# Designing a minibinder for a SnoaL-like protein

The target is a SnoaL-like domain-containing protein from Pseudomonadaceae.

Target sequence: MSQALEQLQARLARLEGEASVRRLMARYMDLCDVPRDSLALQSELAELFTEDAVWEGLGARAEQSFGRHQGREAVAAFVAGYLPPAEHFALNLHFIGSESIAVEEGGEKASGQWLMQQVSTYTDGRSELFGTRLNLDFRRVGEAWQISHFRTRRLLAMPLGALAEGKA

Starting binder: LLSYYSPDMLLFLSFVVIAARNQWRKDNGVDGDDDAGFSVDAIEIIGDDLKVFDKDGKIIFEQNFDDYAEYSDDDAI

Structure prediction before any mutation:
């Protein structure tokens, strides 16, 4: 295989890895958004994570409230516990941006960083805005990309007052 | 404030204005759609302190993000 062809194939693999990571992040956020047309299943969340995945909150507040969860099933159960049919969110919207994705040489691992704004309305009608920094690690497992480490750090939280009509 | 804002910053500032408007309405006893006295001239964030100023330089909304976090359960999943 020519050196030029090998270099093109490596470049394509990195671009494909970036696209796969981006789709994976979009899928995670979609599963966690409230409301949804259909319930997010714990198995759908579990499929996004490696068998040995870690999900953790960083910083003083998030370490206490979220903690650290290890293993695909523990992570999926923890995240799903916030979502319908549990009576927690009436609205939960995720807006991610400031994206930086790097696929490692060899195409087997990647990392990504985002800023996220999250708007949550709870069943009591109270609304909040969260600003967070997301730092994730990813691993290619077979033909699929999965989250191997999910780190969320709260940067800010603030009250929004009444966002939705008729709730209070 | 800035000559260029990213979409993320514009979204954030929009939520800040919404929060400031809601507080202003509460402070002034406004029930209807009459926001004639509401204005925003500046938004400042210094460390963990957010302040919103009206056209007369009056603070109409303020929040310390660190203090608020002590009362808020973390639900940012």
């Amino acid at each position: 295989m020519s050196q030029a062809l090998e270099q093109l194939q490596a470049r394509l693999a990195r671009l494909e890895g970036e696209a796969s990571v981006r789709r994976l992040m979009a899928r995670y956020m979609d599963l966690c958004d409230v409301p949804r047309d259909s319930l997010a299943l714990q198995s759908e969340l579990a499929e996004l994570f490696t068998e040995d995945a870690v999900w953790e909150g960083l910083g003083a507040r998030a370490e206490q409230s979220f903690g650290r969860h290890q293993g695909r099933e523990a992570v999926a159960a923890f995240v799903a516990g916030y979502l319908p049919p549990a009576e927690h969110f009436a609205l939960n919207l995720h807006f991610i941006g400031s994206e930086s994705i790097a696929v490692e040489e060899g195409g087997e691992k990647a990392s990504g960083q985002w800023l996220m704004q999250q708007v949550s309305t709870y069943t009591d009608g109270r609304s909040e805005l969260f600003g967070t920094r997301l730092n994730l690690d990813f691993r290619r497992v077979g033909e699929a990309w999965q989250i191997s480490h999910f780190r969320t750090r709260r940067l800010l939280a603030m009250p929004l007052g009444a966002l939705a009509e008729g709730k209070a | 404030l800035l000559s260029y804002y990213s979409p993320d910053m514009l979204l954030f500032l929009s939520f800040v204005v919404i929060a400031a408007r809601n507080q202003w309405r509460k402070d002034n006893g406004v029930d209807g759609d009459d926001d004639a006295g509401f204005s925003v001239d500046a938004i400042e964030i210094i460390g963990d302190d957010l302040k919103v100023f009206d056209k007369d330089g009056k603070i109409i909304f303020e929040q310390n993000f660190d203090d608020y976090a002590e009362y808020s359960d973390d639900d940012a999943i």

Every structure and effect on binding described here is computed, not measured.

## L11V, E70L and D74Y

Q: Binder L11, in the first helix, rests against target F95 and Q117. The backbone of E70, in the second helix, hydrogen-bonds to target R61, and loop residue D74 grazes target R154. Is predicted binding lost with L11V, E70L and D74Y?

A: Yes, it declines sharply, and the mutant has no reliable placement. Valine may be too short to reach F95, but no replacement is isolated. The starting design remains the reference.

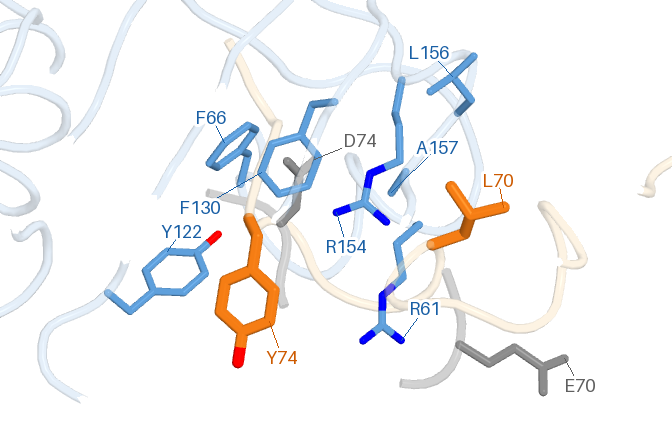
D74Y and E70L, overlaid on the reference pose near target R61 and R154, with old side chains gray, new ones orange and target residues blue. Dashes in these pictures mark polar contacts in a single prediction; some don't hold up in repeat predictions, and the text doesn't count them.

## F12A, N22Q and D75P

Q: In the binder's first helix, F12 contacts target L129 and L156 and bonds to Q117 through its backbone, while N22 hydrogen-bonds to the target's L160 backbone. Loop residue D75 brushes target Y82, H88 and their surroundings. Evaluate F12A, N22Q and D75P: better, worse or equivalent?

A: A much worse predicted binder, with an uncertain pose. Removing a ring from between the target's leucines is one plausible cost.

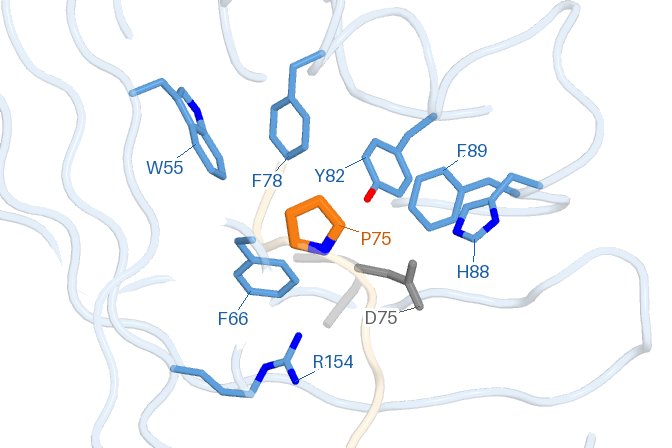
D75P near target F78, Y82 and H88.

## E70K and D75P

Q: Binder E70 bonds to target R61 through its backbone, and D75 lies at the edge of target Y82 and H88. Are E70K and D75P harmful or helpful?

A: Harmful in the prediction, which finds no convincing complex. Lysine may repel R61, though its effect cannot be separated from proline's.

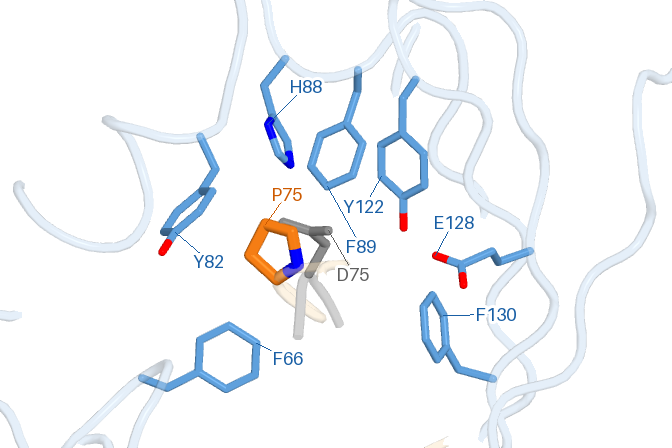
D75P among target Y82, H88 and F89.

## N22L and D74Y

Q: Binder N22 hydrogen-bonds to the target's L160 backbone, and D74 skims target R154. Does modelled binding fall with N22L and D74Y?

A: Yes, steeply, and the pose becomes unreliable. Leucine cannot supply asparagine's side-chain hydrogen bond, which may contribute.

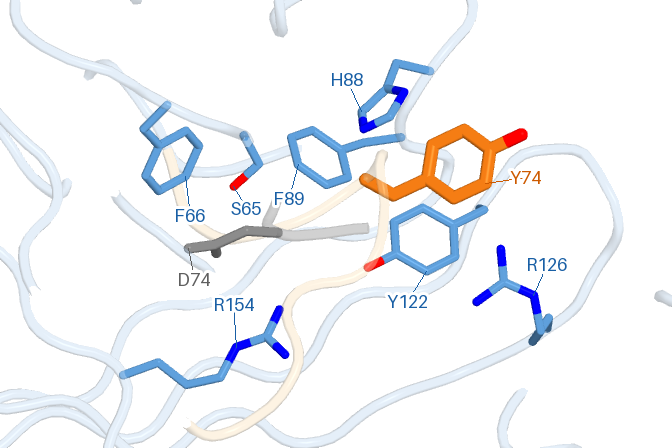
D74Y, overlaid on the reference pose near target H88, Y122 and R154.

## R25K and D74Y

Q: Binder R25, in the first helix, has no consistent target partner, and D74 only just reaches target R154. Do R25K and D74Y make a better, worse or equivalent binder?

A: A far worse one by prediction, with no dependable pose. The contacts do not explain so large a drop.

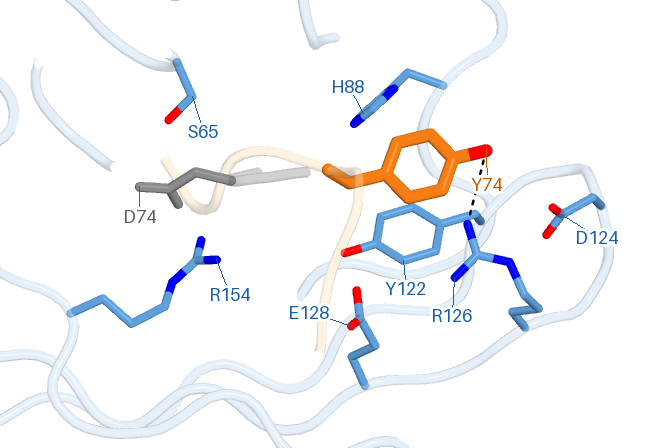
D74Y near target H88, Y122 and R126.

## F15L and S72D

Q: Binder F15, in the first helix, leans on target V119 and L129. Loop residue S72 hydrogen-bonds to target E128 and, through its backbone, to R61. Do F15L and S72D harm or help the complex?

A: They are predicted to harm it greatly, leaving the placement uncertain. Leucine offers less nonpolar surface, and aspartate probably repels E128. Either could be responsible.

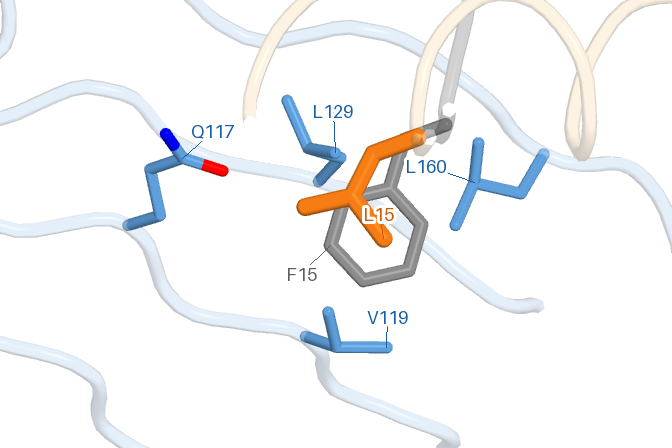
F15L beside target V119 and L129.

## Q63V and A69D

Q: Binder Q63, on the third strand, touches target P159. The backbone of A69, in the second helix, bonds to target R61. Is binding lost with Q63V and A69D?

A: No, a large gain is predicted, and this mutant becomes the reference. V63 keeps the P159 contact, while D69 forms salt bridges with target R61 and R154. Binder S72 gains a hydrogen bond to R154, F15 reaches target F95 and F61 reaches P159, although L50 leaves target M158. Pairing an acid with the arginines is the likeliest explanation, but valine, which suits strands, may also help.

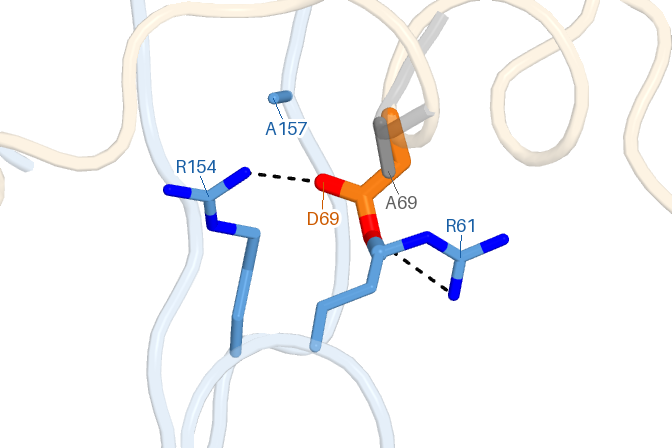
A69D with target R61 and R154.

## F12Y, I18V and F65R

Q: Binder F12 lies against target L129 and L156, and I18, on the same helix, grazes target L160 and L163. F65, in the second helix, covers target L156 and M158. Evaluate F12Y, I18V and F65R: better, worse or equivalent?

A: Much worse in the model, with no trustworthy pose. Placing a hydroxyl and a charge against this nonpolar strand surface is probably costly.

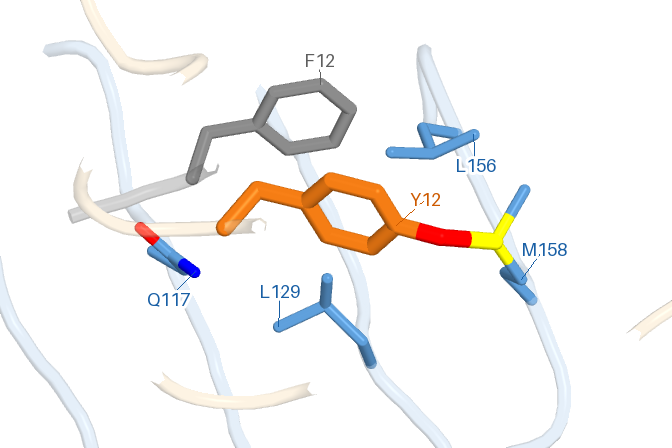
F12Y near target L129, L156 and M158.

## Y68R, D74Y and I77W

Q: Binder Y68, in the second helix, hydrogen-bonds to target E128 and lies along A157, M158 and P159. D74 now pairs with target S65 and R154. Terminal I77 nestles among target W55, F66, Y82, L83 and F89. Are Y68R, D74Y and I77W harmful or helpful?

A: Very harmful to predicted binding, and the pose is unresolved. Tryptophan may overfill the aromatic pocket, and arginine may be a poor substitute for tyrosine's ring.

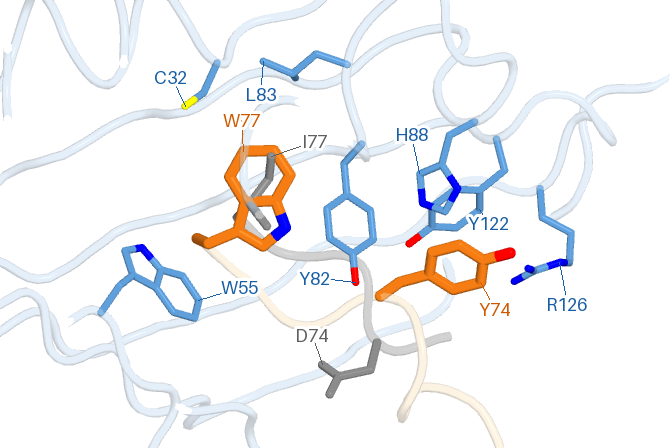
I77W and D74Y near target W55, Y82 and Y122.

## V16Y and D75Y

Q: Binder V16, in the first helix, touches target M158. D75 now hydrogen-bonds to target H88 and contacts Y82, F89 and Y122. Does computed binding fall with V16Y and D75Y?

A: Yes, by a wide margin, and no credible complex emerges. Either tyrosine could be too bulky for its site.

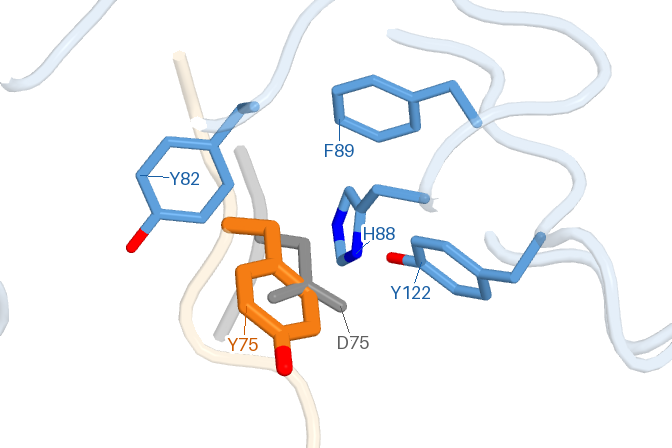
D75Y among target Y82, H88, F89 and Y122.

## D73K, D74Y and D75P

Q: In the binder's terminal loop, D73 forms a salt bridge with target R126 but sits near the like-charged E128. D74 pairs with target S65 and R154, and D75 with H88. Do D73K, D74Y and D75P make a better, worse or equivalent binder?

A: A better predicted binder, and the new reference. K73 merely brushes target F66. Y74 rests on target H88 and Y122 and bonds to R154 through its backbone, while P75 meets target F78 and Y82. Binder D69 gains a hydrogen bond to target Q64, and I77 trades target F66 for F78 and loses its bond to Y28.

Ring-shaped side chains plausibly suit this aromatic region, and repulsion from E128 is relieved. Yet D74Y and D75P both appear in earlier, poorer mutants, so their value may depend on the accompanying replacements.

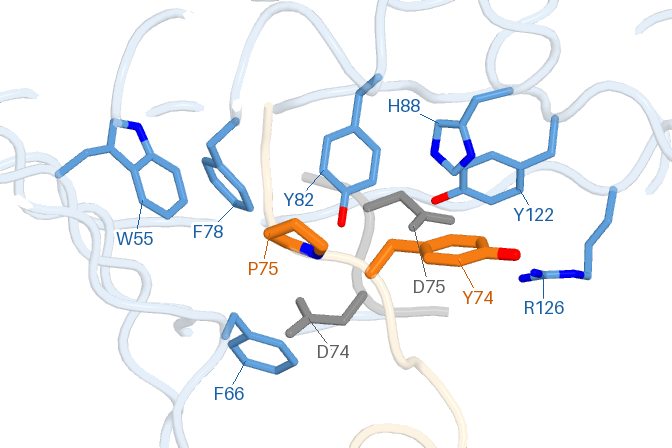
D75P and D74Y with target F78, Y82, H88 and Y122.

## Y68F and A76G

Q: Binder Y68 hydrogen-bonds to target E128 and spans A157 to P159. Loop residue A76 lightly contacts target W55, Q118 and nearby residues. Do Y68F and A76G harm or help the complex?

A: They do substantial predicted harm. F68 loses E128, M158 and P159, lying instead against target R61, R154 and A157. Binder F65 also loses M158, while G76 still makes only glancing contacts. The tyrosine hydroxyl may hold the ring in place, though glycine could also loosen the loop.

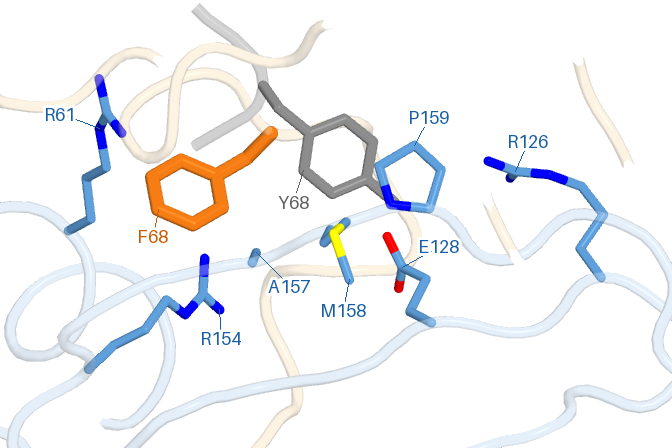
Y68F near target R61, E128 and R154.

## I18L, Y68W and S72N

Q: Binder I18 skims target L160 and L163. Y68 and S72 both hydrogen-bond to target E128, and S72 also bonds to R154. Is predicted binding lost with I18L, Y68W and S72N?

A: Yes, it drops heavily, and the pose is doubtful. Larger side chains at 68 and 72 may disrupt the hydrogen bonds around E128.

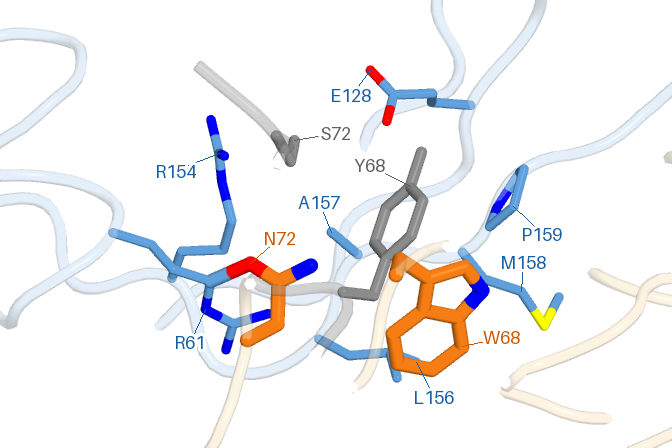
Y68W and S72N near target E128 and R154.

## N22M and Y74E

Q: Binder N22 bonds to the target's L160 backbone, and Y74 lies against target H88 and Y122. Evaluate N22M and Y74E: better, worse or equivalent?

A: A worse binder in the prediction. M22 gives up the hydrogen bond and touches target L163. E74 keeps Y122 and gains a salt bridge with target R126, but loses H88. Binder S72 loses its side-chain bond to R154, and I77 leaves target F89. The new contacts apparently do not repay these losses.

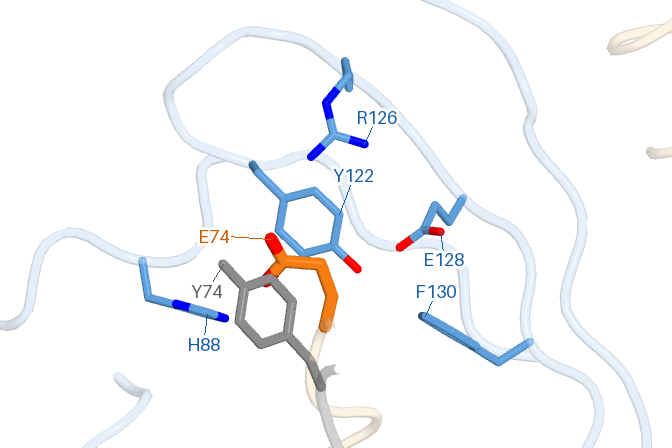
Y74E near target H88, Y122 and R126.

## A19W, E70Y and A76T

Q: Binder A19, in the first helix, touches target L160. E70 now just grazes target R61, and A76 brushes target Q118, F130 and their neighbours. Are A19W, E70Y and A76T harmful or helpful?

A: Strongly harmful by prediction, with no reliable pose. All three add bulk, and tryptophan may crowd L160.

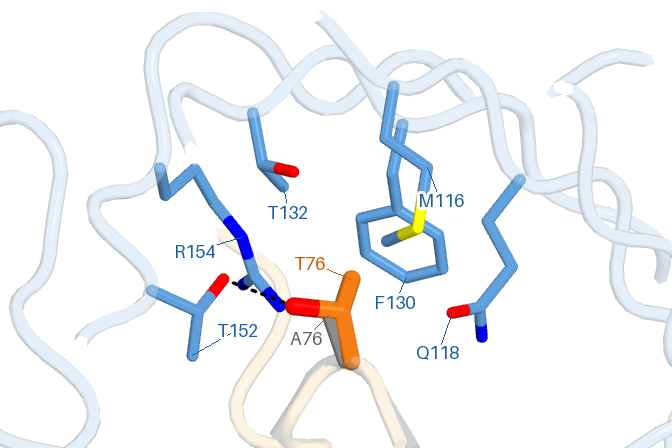
A76T near target Q118, F130 and T152.

## The resulting design

The best design carries Q63V, A69D, D73K, D74Y and D75P. It is predicted to bind far better than the start, with a confidently modelled interface.

Final binder: LLSYYSPDMLLFLSFVVIAARNQWRKDNGVDGDDDAGFSVDAIEIIGDDLKVFDKDGKIIFEVNFDDYDEYSKYPAI

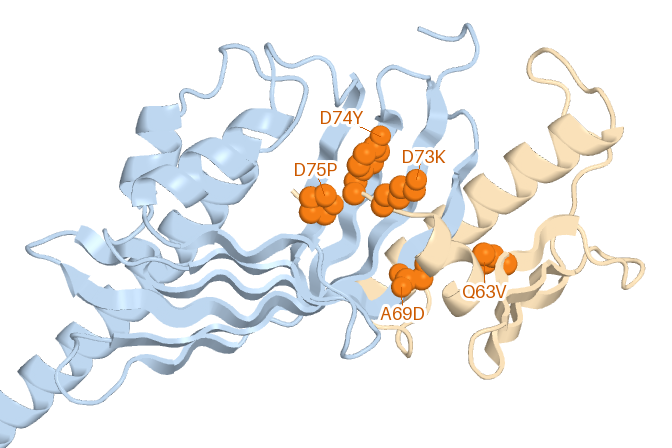
The whole final complex, with the target pale blue, the binder pale orange and the changed side chains as orange spheres.

## What this target wants

Every mutant combines replacements, so preferences at single positions are inferences.

The predictions favor nonpolar cover for the target's strands: binder L11, F12 and F15 over target F95, V119, L129 and L156, and binder V16, A19, F61 and F65 around target M158 to L160. Asparagine at binder position 22 adds a hydrogen bond to the target's backbone.

They also favor an acid at binder position 69, facing target R154, with Y68 and S72 offering hydroxyls to target E128. In the binder's tail, Y74, P75 and I77 suit the target's aromatic region, in combination with D69 and K73.

The predictions discourage shrinking the first helix's nonpolar anchors, adding polar groups at binder positions 12 or 65, and adding bulk at 16, 19 or 77. Every mutant that replaces binder N22, Y68 or S72 also fares worse.